Scientist: A tyrosine stands out in this site, lying with a proline between the two active-site cysteines of our target, glutaredoxin 3. The target sequence is: MANVEIYTKETCPYCHRAKALLSSKGVSFQELPIDGNAAKREEMIKRSGRTTVPQIFIDAQHIGGCDDLYALDARGGLDPLLK
The starting antibody Fv is: VH: QVQLVQSGAEVKKPGSSVKVSCKASGGSFSTDIFSWVRQAPGQGLEWMGWIVPFFNFANYAQKFQGRVIITADESSNTAYMELNSLKSEDTAVYYCAKHYFDYSSDDDDDSFGGMDIWGQGTMVTVSS VL: DIVLTQTPLSLPVSLGDQASISCRSSQSSLDDYGKILLHWYLQKPGQSPKLLIYKISNRASGVPDRFSGSGSGTDFTLKISRVEAEDLGVYFCSQDYDGEIITFGAGTKLELK

Here is the predicted structure of the unmutated complex.
Amino acid sequence: MANVEIYTKETCPYCHRAKALLSSKGVSFQELPIDGNAAKREEMIKRSGRTTVPQIFIDAQHIGGCDDLYALDARGGLDPLLK
Amino acid sequence: QVQLVQSGAEVKKPGSSVKVSCKASGGSFSTDIFSWVRQAPGQGLEWMGWIVPFFNFANYAQKFQGRVIITADESSNTAYMELNSLKSEDTAVYYCAKHYFDYSSDDDDDSFGGMDIWGQGTMVTVSS
Amino acid sequence: DIVLTQTPLSLPVSLGDQASISCRSSQSSLDDYGKILLHWYLQKPGQSPKLLIYKISNRASGVPDRFSGSGSGTDFTLKISRVEAEDLGVYFCSQDYDGEIITFGAGTKLELK
Repeated sequence: MANVEIYTKETCPYCHRAKALLSSKGVSFQELPIDGNAAKREEMIKRSGRTTVPQIFIDAQHIGGCDDLYALDARGGLDPLLK
Repeated sequence: QVQLVQSGAEVKKPGSSVKVSCKASGGSFSTDIFSWVRQAPGQGLEWMGWIVPFFNFANYAQKFQGRVIITADESSNTAYMELNSLKSEDTAVYYCAKHYFDYSSDDDDDSFGGMDIWGQGTMVTVSS
Repeated sequence: DIVLTQTPLSLPVSLGDQASISCRSSQSSLDDYGKILLHWYLQKPGQSPKLLIYKISNRASGVPDRFSGSGSGTDFTLKISRVEAEDLGVYFCSQDYDGEIITFGAGTKLELK
């Protein structure tokens, strides 16, 4: 089983959209909320090079945000990474 | 080619409630994001809130917090907006709209693209 | 909250004119990291709004290249290089910030002289 991590904010609808895709595939993921947590936000930025949520990692590989996750799935690349 | 079809016009008395439906066809209803936006006669657009149907999770504009309930039914691909304690200033056309995602960008930016598919609107008139 | 101020509120034109509509935001960002994503919509009489431009300068599907968007910080502009009859209606700018806060300008009515 792949190790899936996602940095999130509660009020971000695209975070919920990304989680919905992963959940619809029956995938467990570790949520890493940045709400009120400057250190966690800095961790996300350092790790991803991006300042916005969500940011998704699969087996420590940076996938990107919500749009990147959906694009990867649309071209058939997501399911192989989740095994 | 997502299409959004809303329920018909309603006439309501002050103090009552209205529940407007928005049926989606095409697309992936459960994993999309839908917003409700209203427009009073001769006025501009006012965002009310969004929903992600998979979780039946909604977030509301502060102005409407406590008066609006946005829900979704995955079995019928239908989103709902219920507005309570109606007043004459709630007279408006109520729209549902689907958020757009731009898959073509290879750039670090998020693909927040506004709302690309809108329902036809539902006129709600509040009068005595 | 981010307030969007559109100018002008009414823009009389002749067909074939260039048109320019301004949208100014009260803030350029809500925190140190994010930025405002600005979109433009056209609402023709009796119709729902239609997305024209998203993320400042990207044309939505099917939108002619006579429409262009530009801007940065707090100042944004929609331009129409040659106005056609089908372009008449009310133009709204809209912003979102991580999808958390969505606001609209008051609208600019593009109408014939």

Colleague: All the structures and outcomes here are computed, and none comes from an assay. Numbering runs sequentially along each chain. Binder residues carry HC or LC, for heavy or light chain, and unlabelled residues are the target's.

Scientist: The first round makes HC W50Y, F54L and F57L. HC Trp50 lies against Thr11, Cys12, Pro13 and His16, HC Phe54 against Ala20, Ser23 and Ser24, and HC Phe57 against Glu10 and His16. What happens?

Colleague: The variant is a far poorer predicted binder, so we keep the start. Its placement is too uncertain to read contacts from. Shrinking these aromatics together may remove too much of the surface that fits the target.

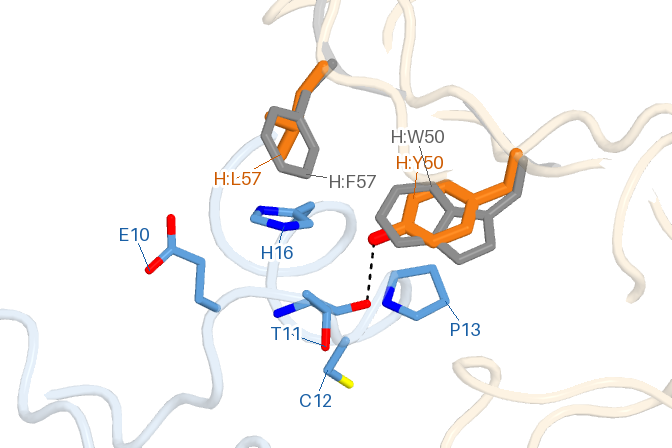
HC W50Y and F57L near Glu10, Pro13 and His16, with old side chains gray, new ones orange and target residues blue. Only one of the repeated predictions is pictured each time, with dashes for its possible hydrogen bonds; the text follows the consensus of the predictions, so the two can differ.

Scientist: Next come HC F54L and F57I, with LC G99S at a glycine that grazes Pro13 and Tyr14.

Colleague: These are predicted to be very damaging and are dropped. Again there is no reliable pose. Both rounds replace the same phenylalanines, which hints that flat rings suit this surface better than branched chains.

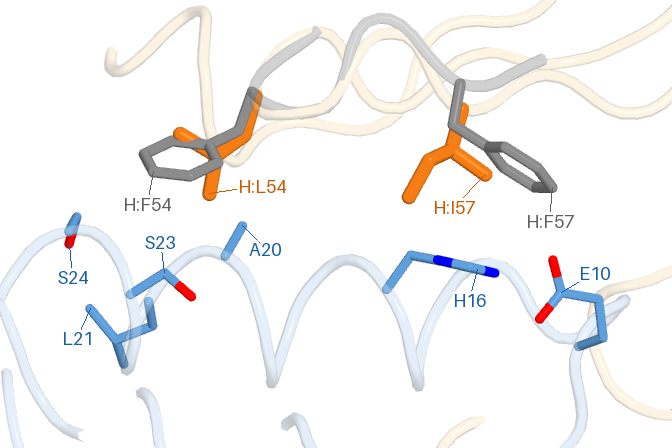
HC F54L and F57I, overlaid on the earlier pose, near Glu10, His16, Ala20 and Ser24.

Scientist: What about HC F55L, HC Y103I and LC Y33H? The original rings touch, respectively, Lys19 and Ala20; Tyr70 and Ala71; and Arg41, Ile45 and Thr51.

Colleague: They are predicted to weaken binding, and the start stays. The model cannot settle on a pose, and with separate patches altered at once, no single edit can be blamed.

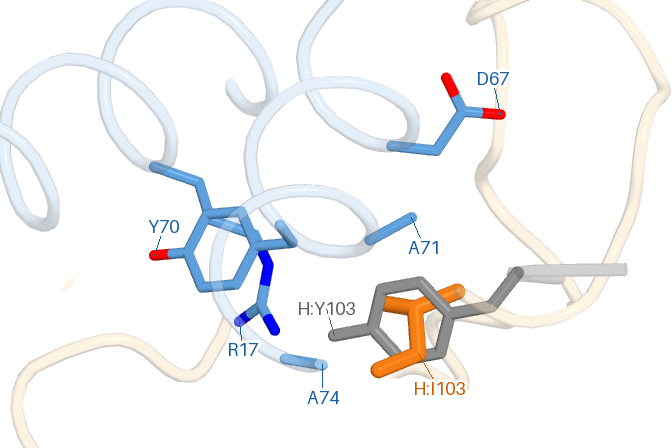
HC Y103I beside Tyr70, Ala71 and Ala74.

Scientist: In HC CDR3, we have Y100G and F101H. HC Tyr100 has no lasting contact, while HC Phe101 rests against Tyr14 and Arg17.

Colleague: The pair is predicted to be beneficial and gives us a new working design. HC His101 hydrogen-bonds to Arg17, HC Gly100 brushes Tyr14, and the backbone of HC Asp102 now bonds to Asp67. Histidine offers arginine an acceptor that phenylalanine lacks, and glycine may let the loop settle differently.

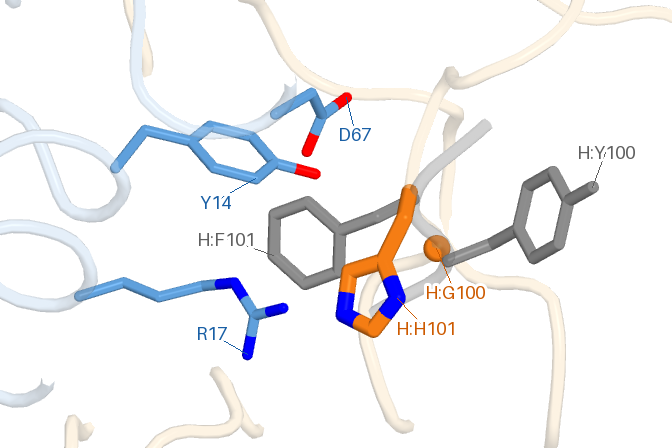
HC F101H and Y100G with Tyr14, Arg17 and Asp67.

Scientist: Then HC H101F trades that histidine at Arg17 for phenylalanine, alongside HC D110Y and F112L. HC Asp110 sits close to the like-charged Asp67, and HC Phe112 touches Tyr14.

Colleague: That combination is predicted to be harmful, so it is set aside. All the new side chains touch Tyr14, but the hydrogen bonds from HC His101 to Arg17 and HC Asp102 to Asp67 disappear. Nonpolar contact apparently fails to make up for them.

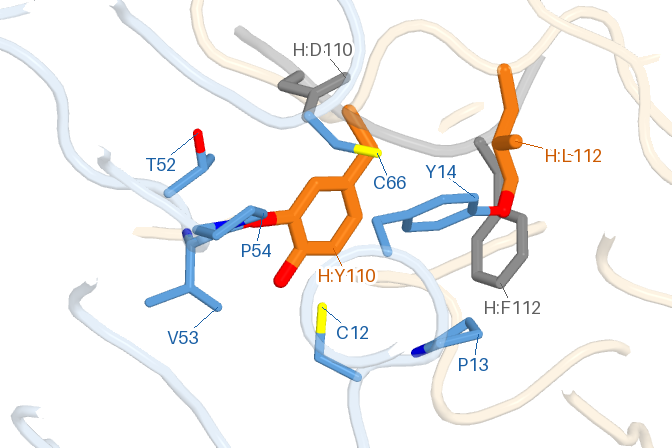
HC D110Y and F112L near Pro13, Tyr14 and Val53.

Scientist: And HC D110Y with HC F57R, replacing the acid near Asp67 and the ring against Glu10 and His16?

Colleague: This is a much poorer predicted binder, and neither edit stays. HC Arg57 forms a salt bridge with Glu10 but leaves His16, HC Tyr110 only skims Val53, and the HC Asp102 bond to Asp67 is lost again. An exposed salt bridge may be poor payment for a fitted ring, though the tyrosine could also be responsible.

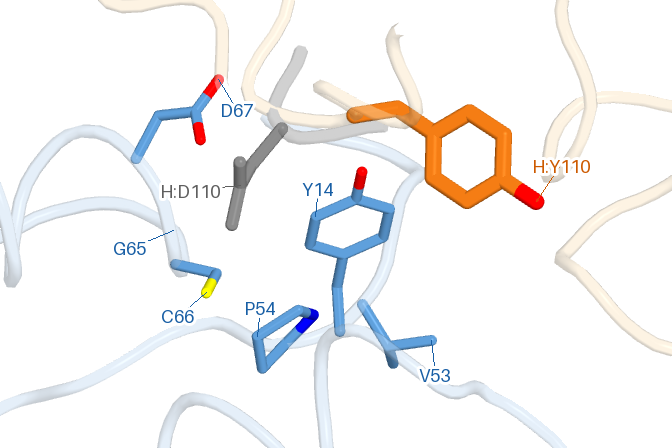
HC D110Y near Tyr14, Val53 and Asp67.

Scientist: Now HC S104V, D110S and S111D. HC Ser104 has no stable contact, HC Asp110 neighbours Asp67, and HC Ser111 lightly touches Tyr14 and Asp67.

Colleague: Together they are predicted to strengthen binding, and all are carried forward. HC Asp111 nestles against Tyr14 and hydrogen-bonds to the backbone of Cys66 and Asp67. A carboxylate suits the exposed amide groups at the start of a helix, which may outweigh repulsion from Asp67. HC Ser110 grazes Thr52, and HC Val104 finds no partner.

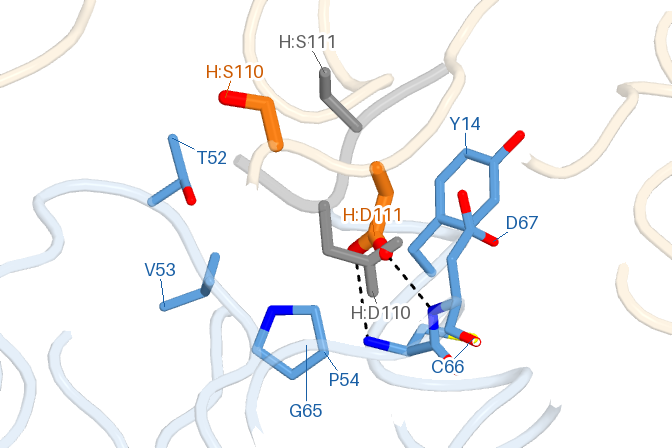
HC S111D and D110S with Tyr14, Thr52, Cys66 and Asp67.

Scientist: How do HC D102S and G113H fare? HC Asp102 bonds to Asp67 through its backbone while bringing the two acids close, and the HC Gly113 backbone bonds to Tyr14.

Colleague: They are predicted to be advantageous and join the working design. HC Ser102 keeps the backbone bond without the negative charge, and HC His113 also hydrogen-bonds to Asp67. Less repulsion and a new polar partner could both contribute, although LC Glu100 loses its bond to Thr11.

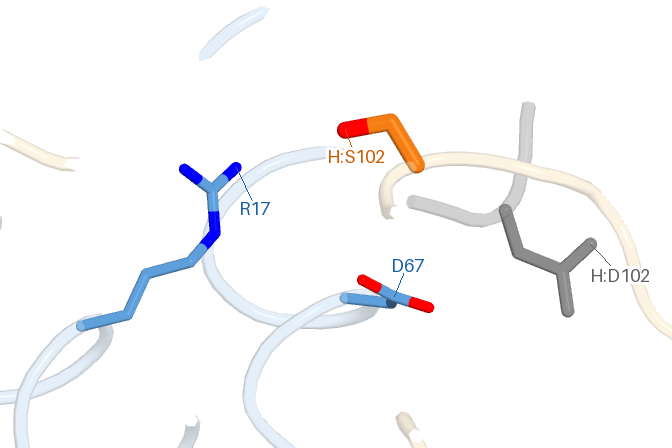
HC D102S with Arg17 and Asp67.

Scientist: The next round has HC S102E, HC F112L and LC D98R. HC Ser102 holds Asp67, HC Phe112 now covers Cys12, Pro13 and Tyr14, and LC Asp98 forms a salt bridge with Lys9.

Colleague: The set is predicted to be strongly deleterious and is discarded. HC Glu102 loses the backbone bond, and HC Leu112 hardly reaches Tyr14. LC Arg98 gives up Lys9 to touch Thr52 and bond to the Val53 backbone. Placing an acid near Asp67 and a base near Lys9 plausibly costs more than that gains.

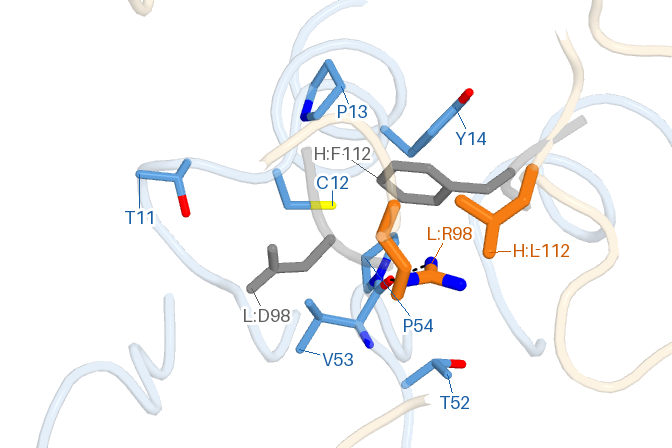
LC D98R and HC F112L near Pro13, Tyr14, Thr52 and Val53.

Scientist: Suppose that same phenylalanine changes through HC F112S, with HC D106L and LC G34E at positions lacking steady contacts.

Colleague: That is predicted to be neutral, so the working design stands. HC Ser112 touches only Tyr14, LC Glu34 brushes Arg41, and HC Leu106 makes no contact. Backbone bonds to Tyr14 are lost, while LC Tyr33 gains one to Thr51. The large ring at HC 112 seems dispensable, unless the other changes mask its loss.

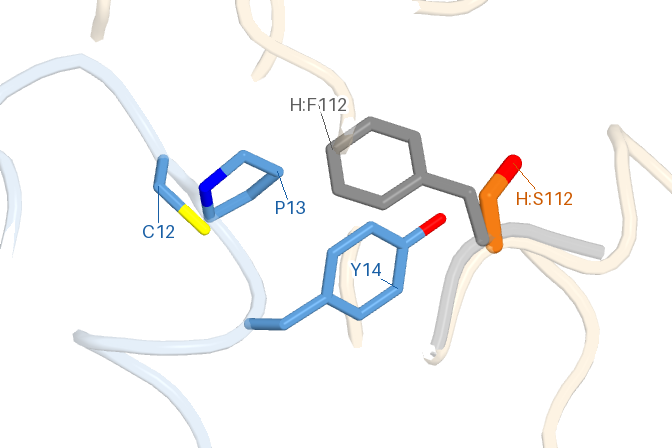
HC F112S beside Cys12, Pro13 and Tyr14.

Scientist: What of HC I33V, HC S102L and LC D98P? HC Ile33 lies against Pro13, Tyr14 and Arg17, and the others engage Asp67 and Lys9 as before.

Colleague: They are predicted to weaken binding greatly, and none is kept. The shorter HC Val33 no longer reaches Tyr14, HC Leu102 loses the Asp67 bond, and LC Pro98 has no steady contact. LC Asp32 takes over Lys9, so the other losses, or proline's constraint on the loop, may matter more.

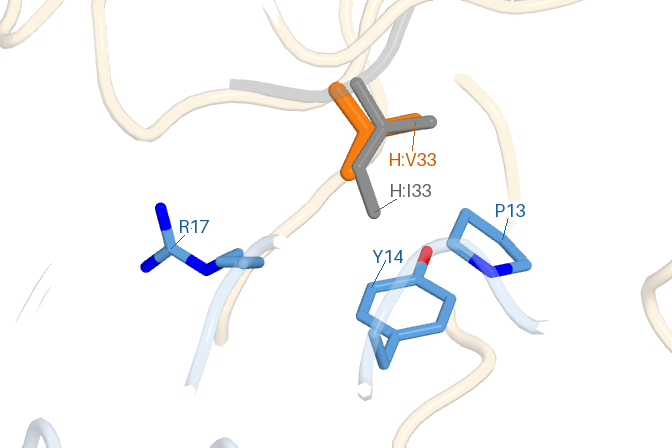
HC I33V with Pro13, Tyr14 and Arg17.

Scientist: Then we have HC V52I, F55Y and H101F. The current residues touch, in order, His16; Lys19 and Ala20; and Arg17.

Colleague: The result is a poorer predicted binder, and we leave it. HC Ile52 extends to Arg17, and HC Tyr55 adds hydrogen bonds to Ser23 and the backbone of Lys19 and Ala20. However, HC Phe101 cannot hydrogen-bond to Arg17, and HC Phe54 slips off Ser24. Both rounds restoring HC Phe101 fare worse, which suggests histidine is preferable without isolating its effect.

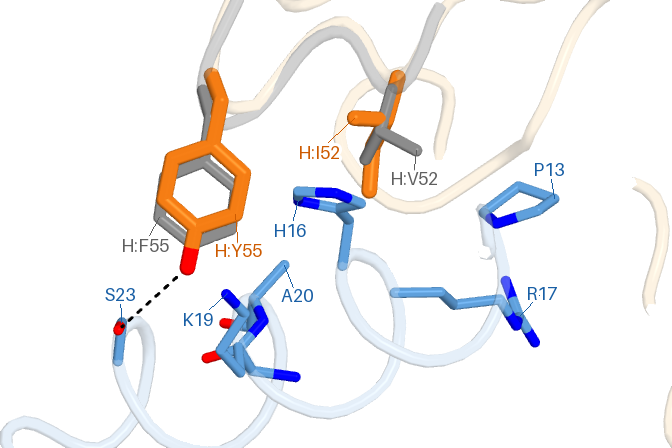
HC F55Y and V52I near His16, Arg17, Lys19, Ala20 and Ser23.

Scientist: Consider HC F54Y, HC F112S and LC D98N. HC Phe54 lies on Ala20, Ser23 and Ser24, HC Phe112 on Cys12, Pro13 and Tyr14, and LC Asp98 pairs with Lys9.

Colleague: These are predicted to be helpful, and the working design takes all of them. HC Tyr54 keeps the ring contacts and adds a bond to the Ser24 backbone. LC Asn98 bonds to the Val53 backbone, while LC Asp32 forms salt bridges with Lys9 and Arg41. HC Ser112 retains only Tyr14. Since it appeared in a neutral round, the other edits are likelier sources of the gain.

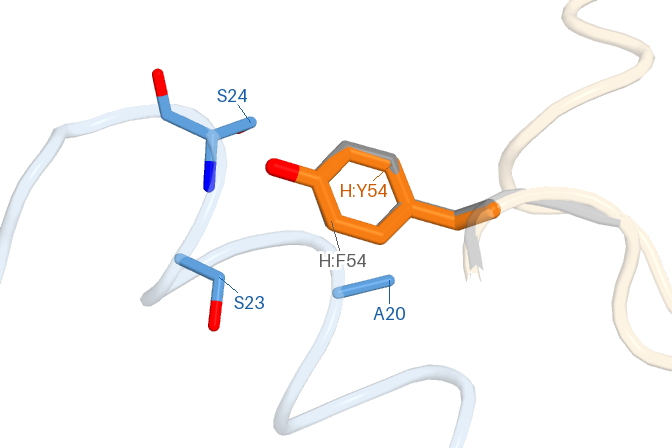
HC F54Y with Ala20, Ser23 and Ser24.

Scientist: What follows from HC W50L, D111L and H113R? HC Trp50 spans Thr11, Cys12, Pro13 and His16, HC Asp111 holds the Cys66 and Asp67 backbone, and HC His113 now just grazes Tyr14 and Asp67.

Colleague: They are predicted to be severely harmful and are rejected. HC Leu50 keeps only Pro13, HC Leu111 keeps only Tyr14, and HC Arg113 finds no lasting partner. Leucine has neither tryptophan's breadth nor aspartate's hydrogen-bond acceptors, and either loss could be costly.

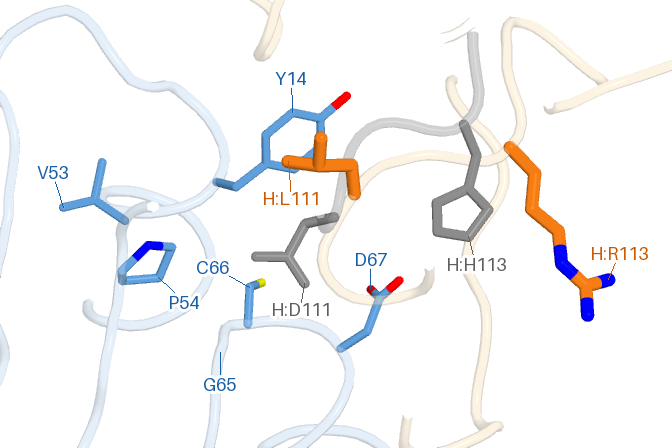
HC D111L and H113R near Tyr14, Cys66 and Asp67.

Scientist: And HC S102L with LC N98D, where the present residues bond to Asp67 and the Val53 backbone?

Colleague: The pair is predicted to be deleterious, so nothing changes. Both bonds vanish, leaving glancing contacts, and LC Asp32 loses Lys9. Leucine and glutamate each forfeit the backbone bond at HC 102, so a short side chain may be needed to position it.

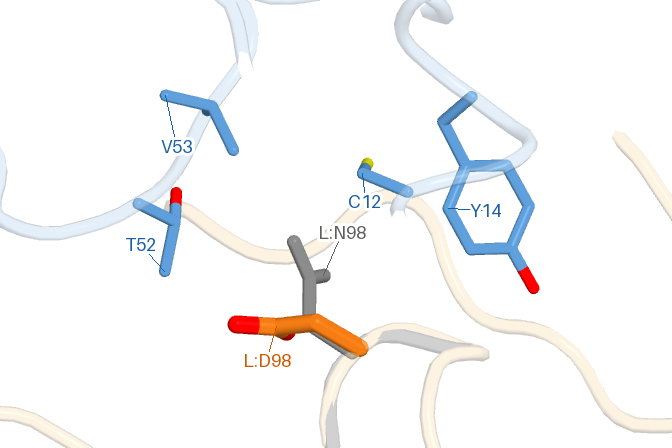
LC N98D near Cys12, Tyr14, Thr52 and Val53.

Scientist: Take HC Y103G, HC S112K and LC Y97N. HC Tyr103 rests on Tyr70, Ala71 and Ala74, HC Ser112 touches Tyr14, and LC Tyr97 has no consistent contact.

Colleague: That makes a poorer predicted binder, and the working design is retained. HC Gly103 merely brushes Ala71, HC Lys112 still touches Tyr14, and LC Asn97 stays clear of the target. LC Asp32 also loses Arg41. Uncovering the nonpolar patch around Ala71 is a likely cost.

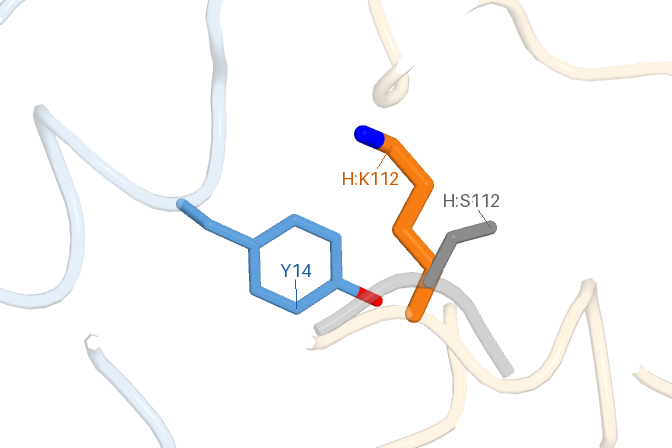
HC S112K beside Tyr14.

Scientist: Which design is best overall?

Colleague: The one carrying HC F54Y, Y100G, F101H, D102S, S104V, D110S, S111D, F112S and G113H, plus LC D98N. It is a far better predicted binder than the start, with a confidently modelled interface. Its sequence is: VH: QVQLVQSGAEVKKPGSSVKVSCKASGGSFSTDIFSWVRQAPGQGLEWMGWIVPYFNFANYAQKFQGRVIITADESSNTAYMELNSLKSEDTAVYYCAKHGHSYVSDDDDSDSHGMDIWGQGTMVTVSS VL: DIVLTQTPLSLPVSLGDQASISCRSSQSSLDDYGKILLHWYLQKPGQSPKLLIYKISNRASGVPDRFSGSGSGTDFTLKISRVEAEDLGVYFCSQDYNGEIITFGAGTKLELK

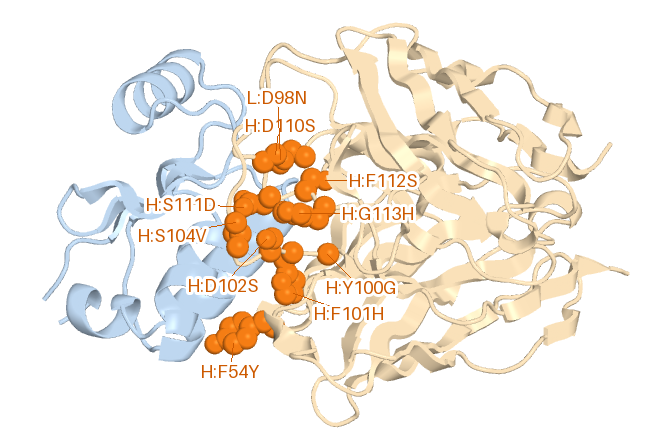
The final complex, with the target pale blue, the binder pale orange and side chains differing from the start as orange spheres.

Scientist: So what does this target want from a binder?

Colleague: The predictions favor aromatic cover from Glu10 to Ser24, supplied by HC Trp50, Tyr54, Phe55 and Phe57, with HC Ile33 against Pro13 and Tyr14, and HC Tyr103 over Tyr70 and Ala71. Arg17 suits HC Asp32 and His101. Around Asp67, they favor a short, uncharged residue at HC 102 and an aspartate at HC 111 that reaches the target's backbone. Lys9 and Arg41 suit acids such as LC Asp32, and the Val53 backbone suits LC Asn98.

They disfavor replacing those aromatics with smaller or nonaromatic residues, putting bulk at HC 102 or 110, and exchanging backbone hydrogen bonds for nonpolar contact. Because the edits come in groups, each preference at a single position remains an inference.